# Designing a minibinder against a Pirellulaceae receiver domain

The target is the Cyclic-phosphate processing Receiver domain-containing protein from Pirellulaceae.

Target sequence: MTSAPILLWLDDERDPQQERWQACFPIVNPAVVWVKTYDAFVEWVTDHGLPDAVGFDHDLGEAQSGFDAAKWLAGYCLAHRQPLPVWSIQSANPIGKANIIALLRSFEKATRTP

Starting binder sequence: SPSSSSSSREEALAEALELAFDKFDQMSREFEGSGDLEAFEKALSKTEDELERALAEYLRARQ

Structure prediction before any mutation:
């Protein structure tokens, strides 16, 4: 048995231990790392490398948002020549959700080998 | 340095890519409070195309 895949869960309020949010997980039975801020997200990836998956909220209750984290993550993947992890969006903000999806899908399209 | 022109071109493309991220980011923030999802999605499509193009050019140059 290998170690569980890692889900980096970026959300200032949605506790990933609650069953209703576990339905949003993009991978099965992950070890969840809960980070609540942009800075904590950046620090975790910088210290540990890419997780197996990321869950994004948009509204983090601070000046930086989940979109800023997604942008930073794309830049990290670009610099390290690594693909984006599996990702999902658990935000209820329709503009923020669409924005993160558009960014990450655009990045995937541009880095995909045909 | 013997590869300065190649490095200089890559640096110029990296700057263009950063501008595309900035435009993408600026547009998303401008619509953040509006709630007009249809107008946002229309504007977003153009910004996506620009970012994809800038990314492709940058990746090609740094090979």
């Amino acid at each position: 048995m290998t170690s569980a895949p890692i889900l980096l869960w970026l959300d200032d309020e949605r506790d990933p231990q609650q069953e209703r949010w576990q339905a949003c997980f993009p991978i099965v039975n992950p070890a969840v790392v809960w980070v609540k801020t942009y800075d904590a997200f950046v620090e975790w990836v910088t210290d540990h490398g890419l997780p197996d998956a990321v869950g994004f909220d948009h509204d983090l209750g601070e000046a930086q948002s989940g979109f800023d984290a997604a942008k930073w993550l794309a830049g990290y993947c670009l610099a390290h020549r690594q693909p984006l992890p599996v990702w999902s969006i658990q935000s209820a903000n329709p503009i923020g959700k669409a924005n993160i999806i558009a960014l990450l899908r655009s990045f995937e399209k541009a880095t995909r080998t045909p | 340095s013997p590869s300065s022109s190649s490095s200089s071109r890559e640096e110029a493309l990296a700057e263009a890519l950063e501008l595309a991220f900035d435009k993408f980011d600026q547009m998303s923030r401008e619509f953040e409070g509006s709630g007009d999802l249809e107008a946002f999605e229309k504007a977003l499509s153009k910004t996506e195309d620009e970012l994809e193009r800038a990314l492709a050019e940058y990746l090609r140059a740094r090979q």

All structures and binding effects described here are computed, and only experiments could confirm them.

## Along the two binder helices

What does E18P/E32D/F40M/E52K do to the starting design? On the binder's first helix, E18 grazes the target's K71 and E32 sits near the like-charged D59. On the second, F40 rests against the target's I95, A98 and N99, while E52 hydrogen-bonds to S106 and touches K109.

Result: The variant is predicted to bind far more weakly, with no reliable placement on the target. Losing the aromatic ring or putting lysine beside the target's K109 could hurt, but the mutations cannot be judged separately.

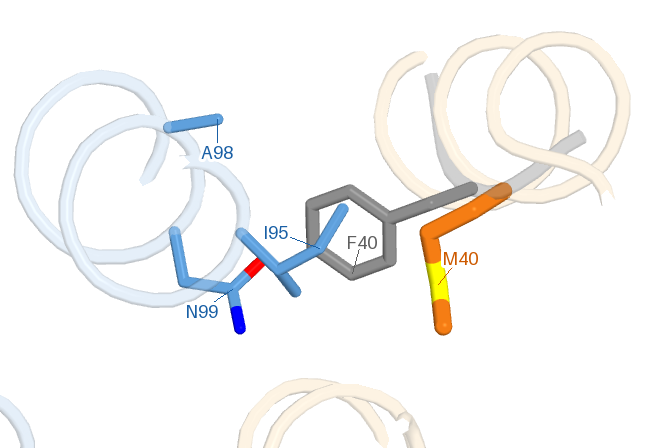
F40M beside target residues I95, A98 and N99, with the old side chain in gray, the new one in orange and the target's residues in blue. The close-ups each come from a single predicted structure, whose polar contacts are dashed; the text goes by what most predictions agree on, which may be fewer bonds.

How does F21S/L44Y/L55K/L59M fare? Binder F21 lies against the target's K71 and L103, and L44 against A102. Binder L55 meets the target's L78, F107 and A110, and L59 meets L78 and T111.

Result: This combination is computed to be strongly unfavorable, and its position on the target is uncertain. Serine and lysine plausibly spoil nonpolar packing, though any of the mutations could contribute.

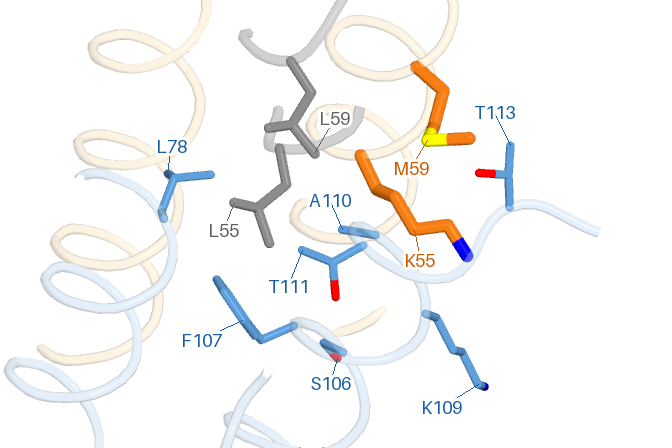
L55K and L59M with target residues including L78, F107, A110 and T111.

What about E48H alone? This glutamate on the binder's second helix touches the target's A102.

Result: Predicted binding is much weaker, and no dependable complex emerges. That modest contact does not explain the drop, although the glutamate's charge or flexibility may matter. The starting sequence remains the working design.

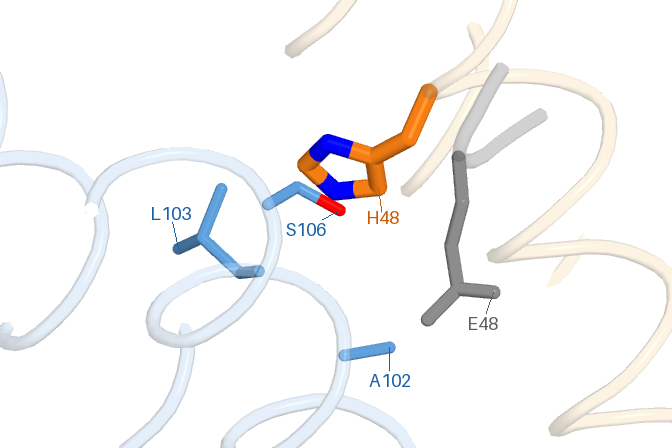
E48H near target residues A102, L103 and S106, with the variant laid onto the earlier design's pose.

## Facing F67 and I95

What happens with D25P? Binder D25, in the first helix, lies against the target's F67 and close to the negatively charged D68.

Result: The variant is predicted to bind far more tightly and becomes the working design. P25 only brushes F67, but binder F24, F31 and L44 gain contacts with the target's N99, I95 and A98, respectively. Binder E32 no longer sits near D59, and the E52 and Y58 contacts with the target's S106 and L78 are lost.

Relief of charge repulsion is a likely contributor. Proline usually strains a helix, so it may also change how this one sits.

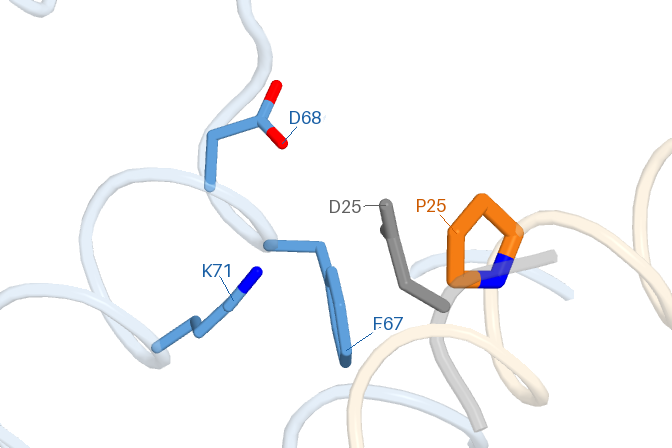
D25P with target residues F67, D68 and K71.

Next, what does F40Y change? In the working design, the binder's F40 ring rests on the target's I95 and A98.

Result: The mutation is computed to be favorable and is carried forward. Tyrosine keeps those contacts and adds hydrogen bonds to the target's N99 and the backbone of I95, while binder F24 loses a backbone hydrogen bond to N99. The site seems to suit a ring with a polar tip.

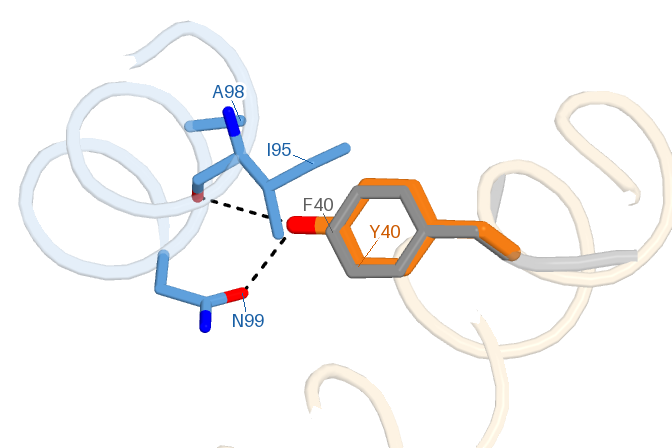
F40Y with target residues I95, A98 and N99.

And Y40D at the same position? Binder Y40 supplies both ring packing and hydrogen bonds around the target's I95, A98 and N99.

Result: Binding is predicted to weaken sharply, with no trustworthy pose, so Y40 stays. Aspartate is probably too short to replace the ring, and its charge is a poor match for I95 and A98.

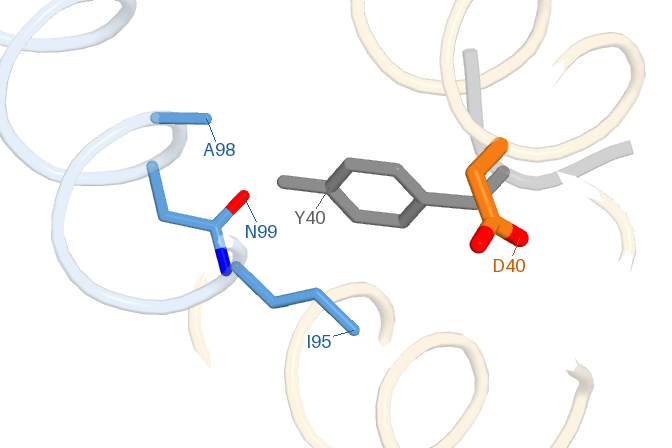
Y40D with target residues I95, A98 and N99.

## The aromatic residues and their neighbors

How does F21H/M27K/L44F/E52H affect the interface? Binder F21 contacts the target's K71 and L103, and M27 just reaches N99. Binder L44 touches the target's A102, and E52 lies along K109 and A110.

Result: The set is computed to be highly unfavorable, leaving the binder without a clear placement. A more polar ring at 21 or extra bulk at 44 might be responsible, but neither is tested alone.

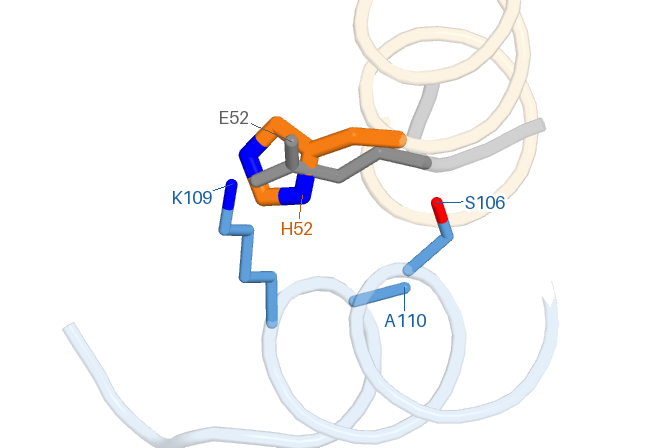
E52H with target residues S106, K109 and A110.

What comes of F24Y/Y40L/L51Y/L59E? Binder F24 sits among the target's F67, N99, A102 and L103, and Y40 holds the I95 patch. Binder L51 touches the target's L103 and S106, and L59 touches L78 and T111.

Result: This variant is predicted to bind much more weakly and has no convincing pose. It removes the hydrogen-bonding group at 40 and adds polar groups at nonpolar positions, so several causes are plausible.

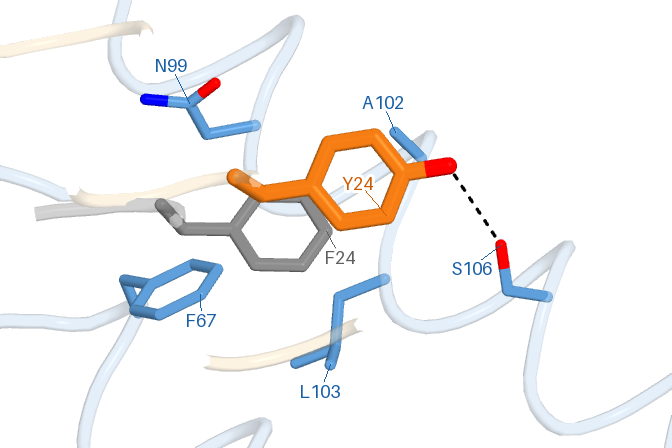
F24Y with target residues F67, N99, A102, L103 and S106.

Does F31L make a difference? The binder's F31, on the first helix, leans on the target's I95.

Result: Predicted binding is essentially unchanged, and the working design keeps F31. Leucine still reaches I95, though binder Y40 loses its contact with the target's A98. A nonaromatic hydrophobic side chain appears sufficient here.

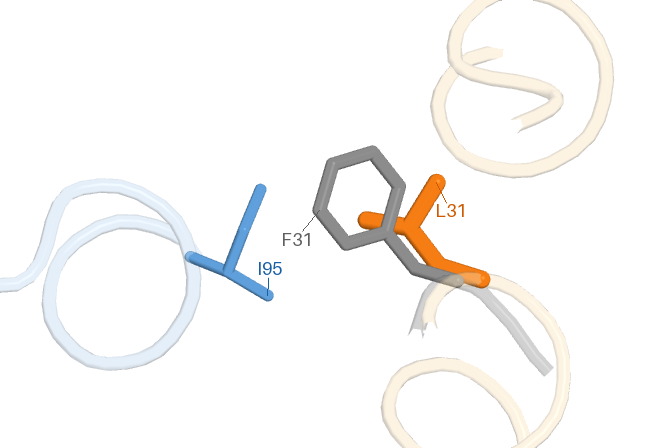
F31L beside target residue I95.

What does F24Y do by itself? The binder's phenylalanine contacts the target's F67, N99, A102 and L103.

Result: On its own, the mutation is computed to be strongly unfavorable. Tyrosine touches the same residues and shows a backbone hydrogen bond to N99, so the contacts do not explain the loss. One possibility is that its hydroxyl is costly to fit into a largely nonpolar site.

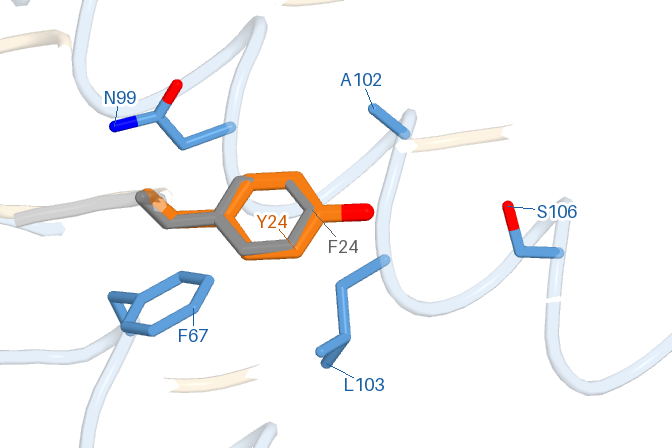
F24Y with target residues F67, N99, A102, L103 and S106.

Where does Y40N lead? Binder Y40 covers the target's I95 and A98 and hydrogen-bonds to N99 and the I95 backbone.

Result: The variant is predicted to bind far more weakly. Asparagine makes no lasting contact with the target. Elsewhere, binder E52 gains contact with the target's S106 and a salt bridge to K109, while binder E48 loses a backbone hydrogen bond to S106. Since neutral asparagine fares poorly as aspartate does, the likely problem is the missing reach and ring surface, more than charge.

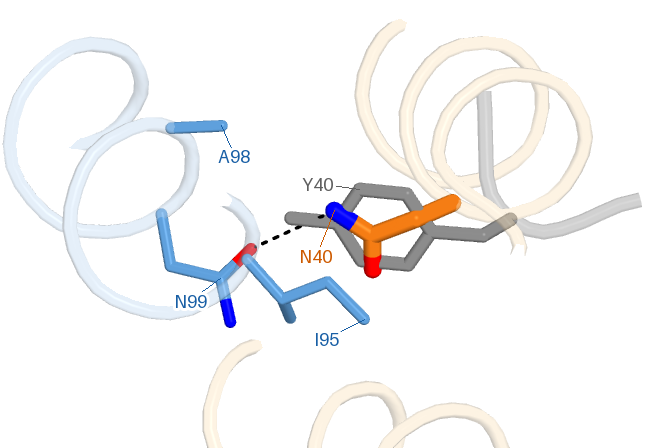
Y40N with target residues I95, A98 and N99.

What is the effect of E18K/F24H/F31L/E52K? Binder E18 forms a salt bridge with the target's K71, and F24 occupies the site between F67 and L103. Binder F31 touches the target's I95, and E52 touches K109 and A110.

Result: Together these are computed to be very unfavorable, and the complex is poorly defined. F31L is neutral alone, so suspicion falls on the polar ring at 24 and the lysines placed near the target's K71 and K109.

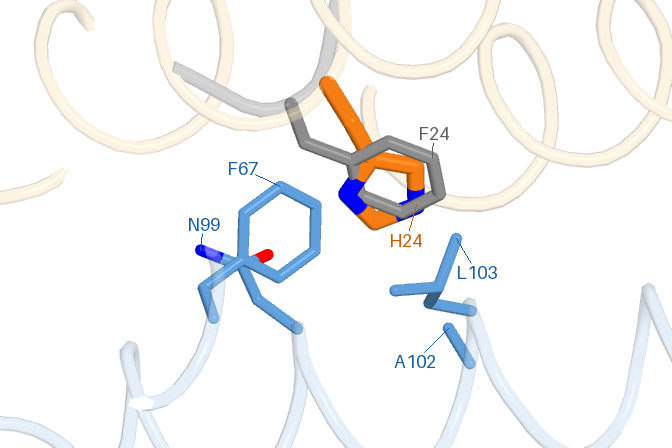
F24H with target residues F67, N99, A102 and L103.

## Around A102, R81 and K71

How does the binder respond to L44K? This leucine on its second helix touches the target's A102.

Result: The effect is computed to be roughly neutral, and L44 is retained. Lysine also touches A102, probably through its hydrocarbon stem. Nearby contacts shuffle: binder Y40 loses its hydrogen bond to the target's I95 backbone, for example, while binder F24 regains a backbone hydrogen bond to N99.

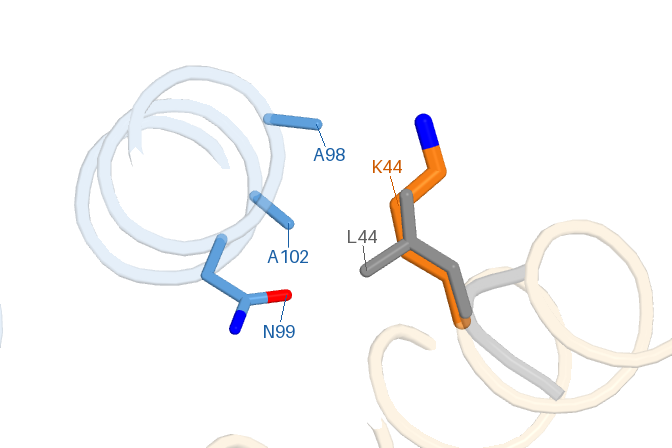
L44K with target residues A98, N99 and A102.

What about R62Q, near the binder's C-terminus? R62 hydrogen-bonds to the backbone of the target's L78 and lies against R81, a loop residue of the same charge.

Result: The variant is predicted to bind about as well as the working design, which keeps R62. Glutamine makes a backbone hydrogen bond with R81, and binder Y58 regains contact with L78. Reduced repulsion may simply offset the arginine's lost interactions.

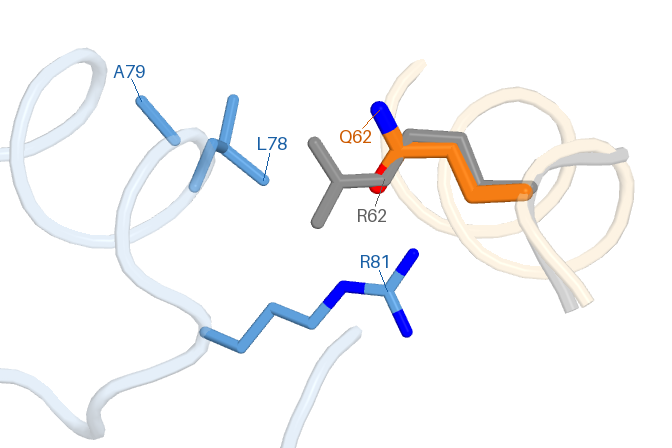
R62Q with target residues L78, A79 and R81.

How does E11A/F21I/E52V/A61V compare? Binder E11 and A61 have no persistent contact with the target. Binder F21 touches the target's K71 and L103, and E52 touches K109 and A110.

Result: Tighter binding is predicted, and this variant becomes the working design. I21 keeps the old contacts and also reaches the target's F67 and F107, while V52 lies against S106 and K109. A11 and V61 stay off the interface.

Binder L51 gains contact with the target's F107, and binder Y58 with L78. Improved nonpolar packing is a reasonable explanation, but no single mutation can take the credit.

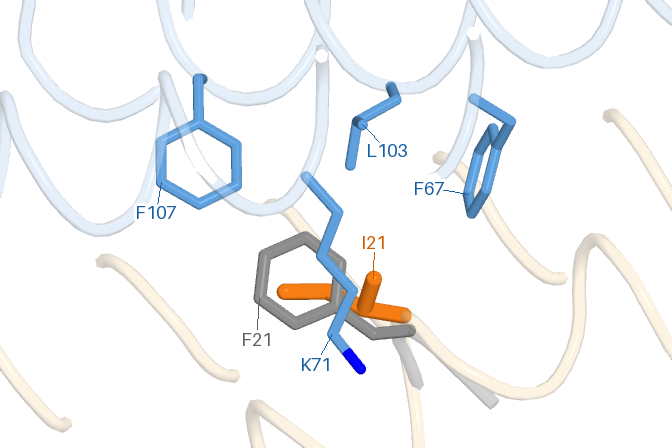
F21I with target residues F67, K71, L103 and F107.

What follows from F24M? Binder F24 nestles among the target's F67, N99, A102 and L103, with a backbone hydrogen bond to N99.

Result: The mutation is computed to be unfavorable, so F24 stays. Methionine touches the same residues but lacks the hydrogen bond. Binder F31 loses contact with the target's I95, and binder Y40 loses both its A98 contact and its bond to the I95 backbone, although binder E48 gains a salt bridge to K109. Taken with F24Y, this suggests the site prefers a rigid, wholly nonpolar ring.

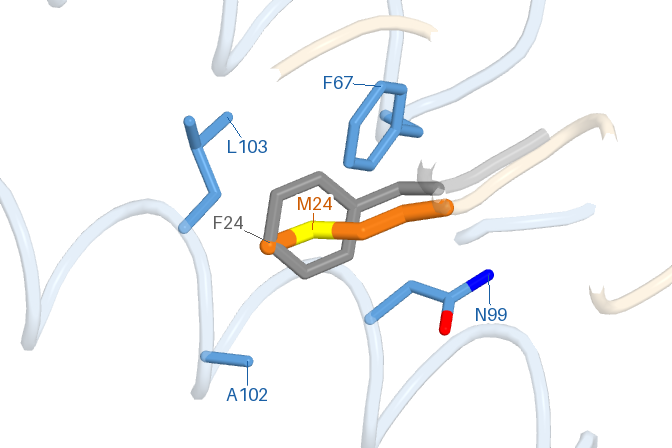
F24M with target residues F67, N99, A102 and L103.

Does D22E matter? Binder D22, on the first helix, forms a salt bridge with the target's K71.

Result: Predicted binding stays about the same, and D22 is kept. Glutamate makes the same salt bridge, so either length of acidic side chain seems to serve.

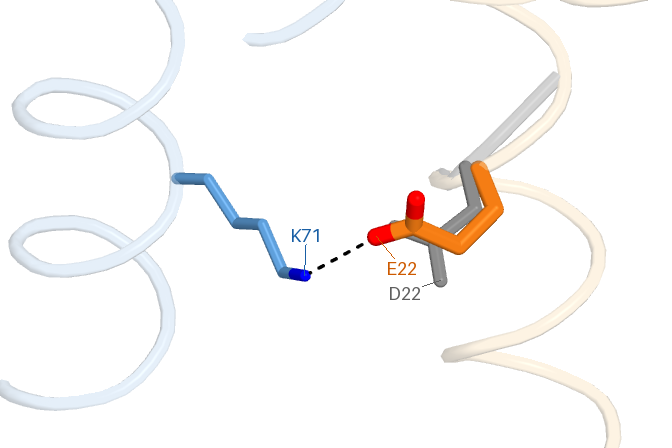
D22E beside target residue K71.

## What this target wants

The best design overall carries E11A/F21I/D25P/F40Y/E52V/A61V. It is predicted to bind far more tightly than the starting design, with a confidently modelled interface.

Final binder sequence: SPSSSSSSREAALAEALELAIDKFPQMSREFEGSGDLEAYEKALSKTEDELVRALAEYLRVRQ

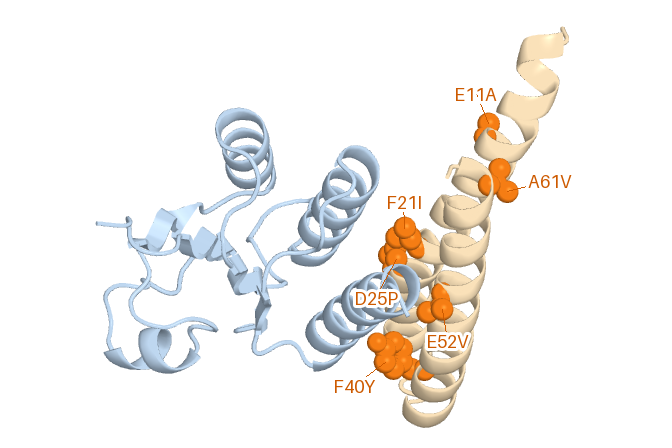
The final complex, with the target in pale blue, the binder in pale orange and the side chains that differ from the start as orange spheres.

The predictions favor a nonpolar center with well-placed polar partners around it. At binder position 24, phenylalanine suits the target's F67, A102 and L103 better than tyrosine or methionine. At 40, tyrosine is preferred, covering the target's I95 and A98 while hydrogen-bonding to N99 and the I95 backbone. At 25, proline is strongly favored over an aspartate close to the target's D68.

Binder I21, L51, L55 and L59 extend the nonpolar face across the target's L103, F107 and L78, with binder V52 alongside, though none is tested individually. Binder E18 and D22 pair with the target's K71, and binder E48 pairs with R105 in the final model. There is latitude at binder positions 22, 31, 44 and 62, where the single mutations tried are about neutral.

The predictions argue against short polar side chains at binder position 40, an added hydroxyl at 24 and histidine at 48. Lysines facing the target's K71 or K109 also look risky, although that evidence comes only from combined mutations.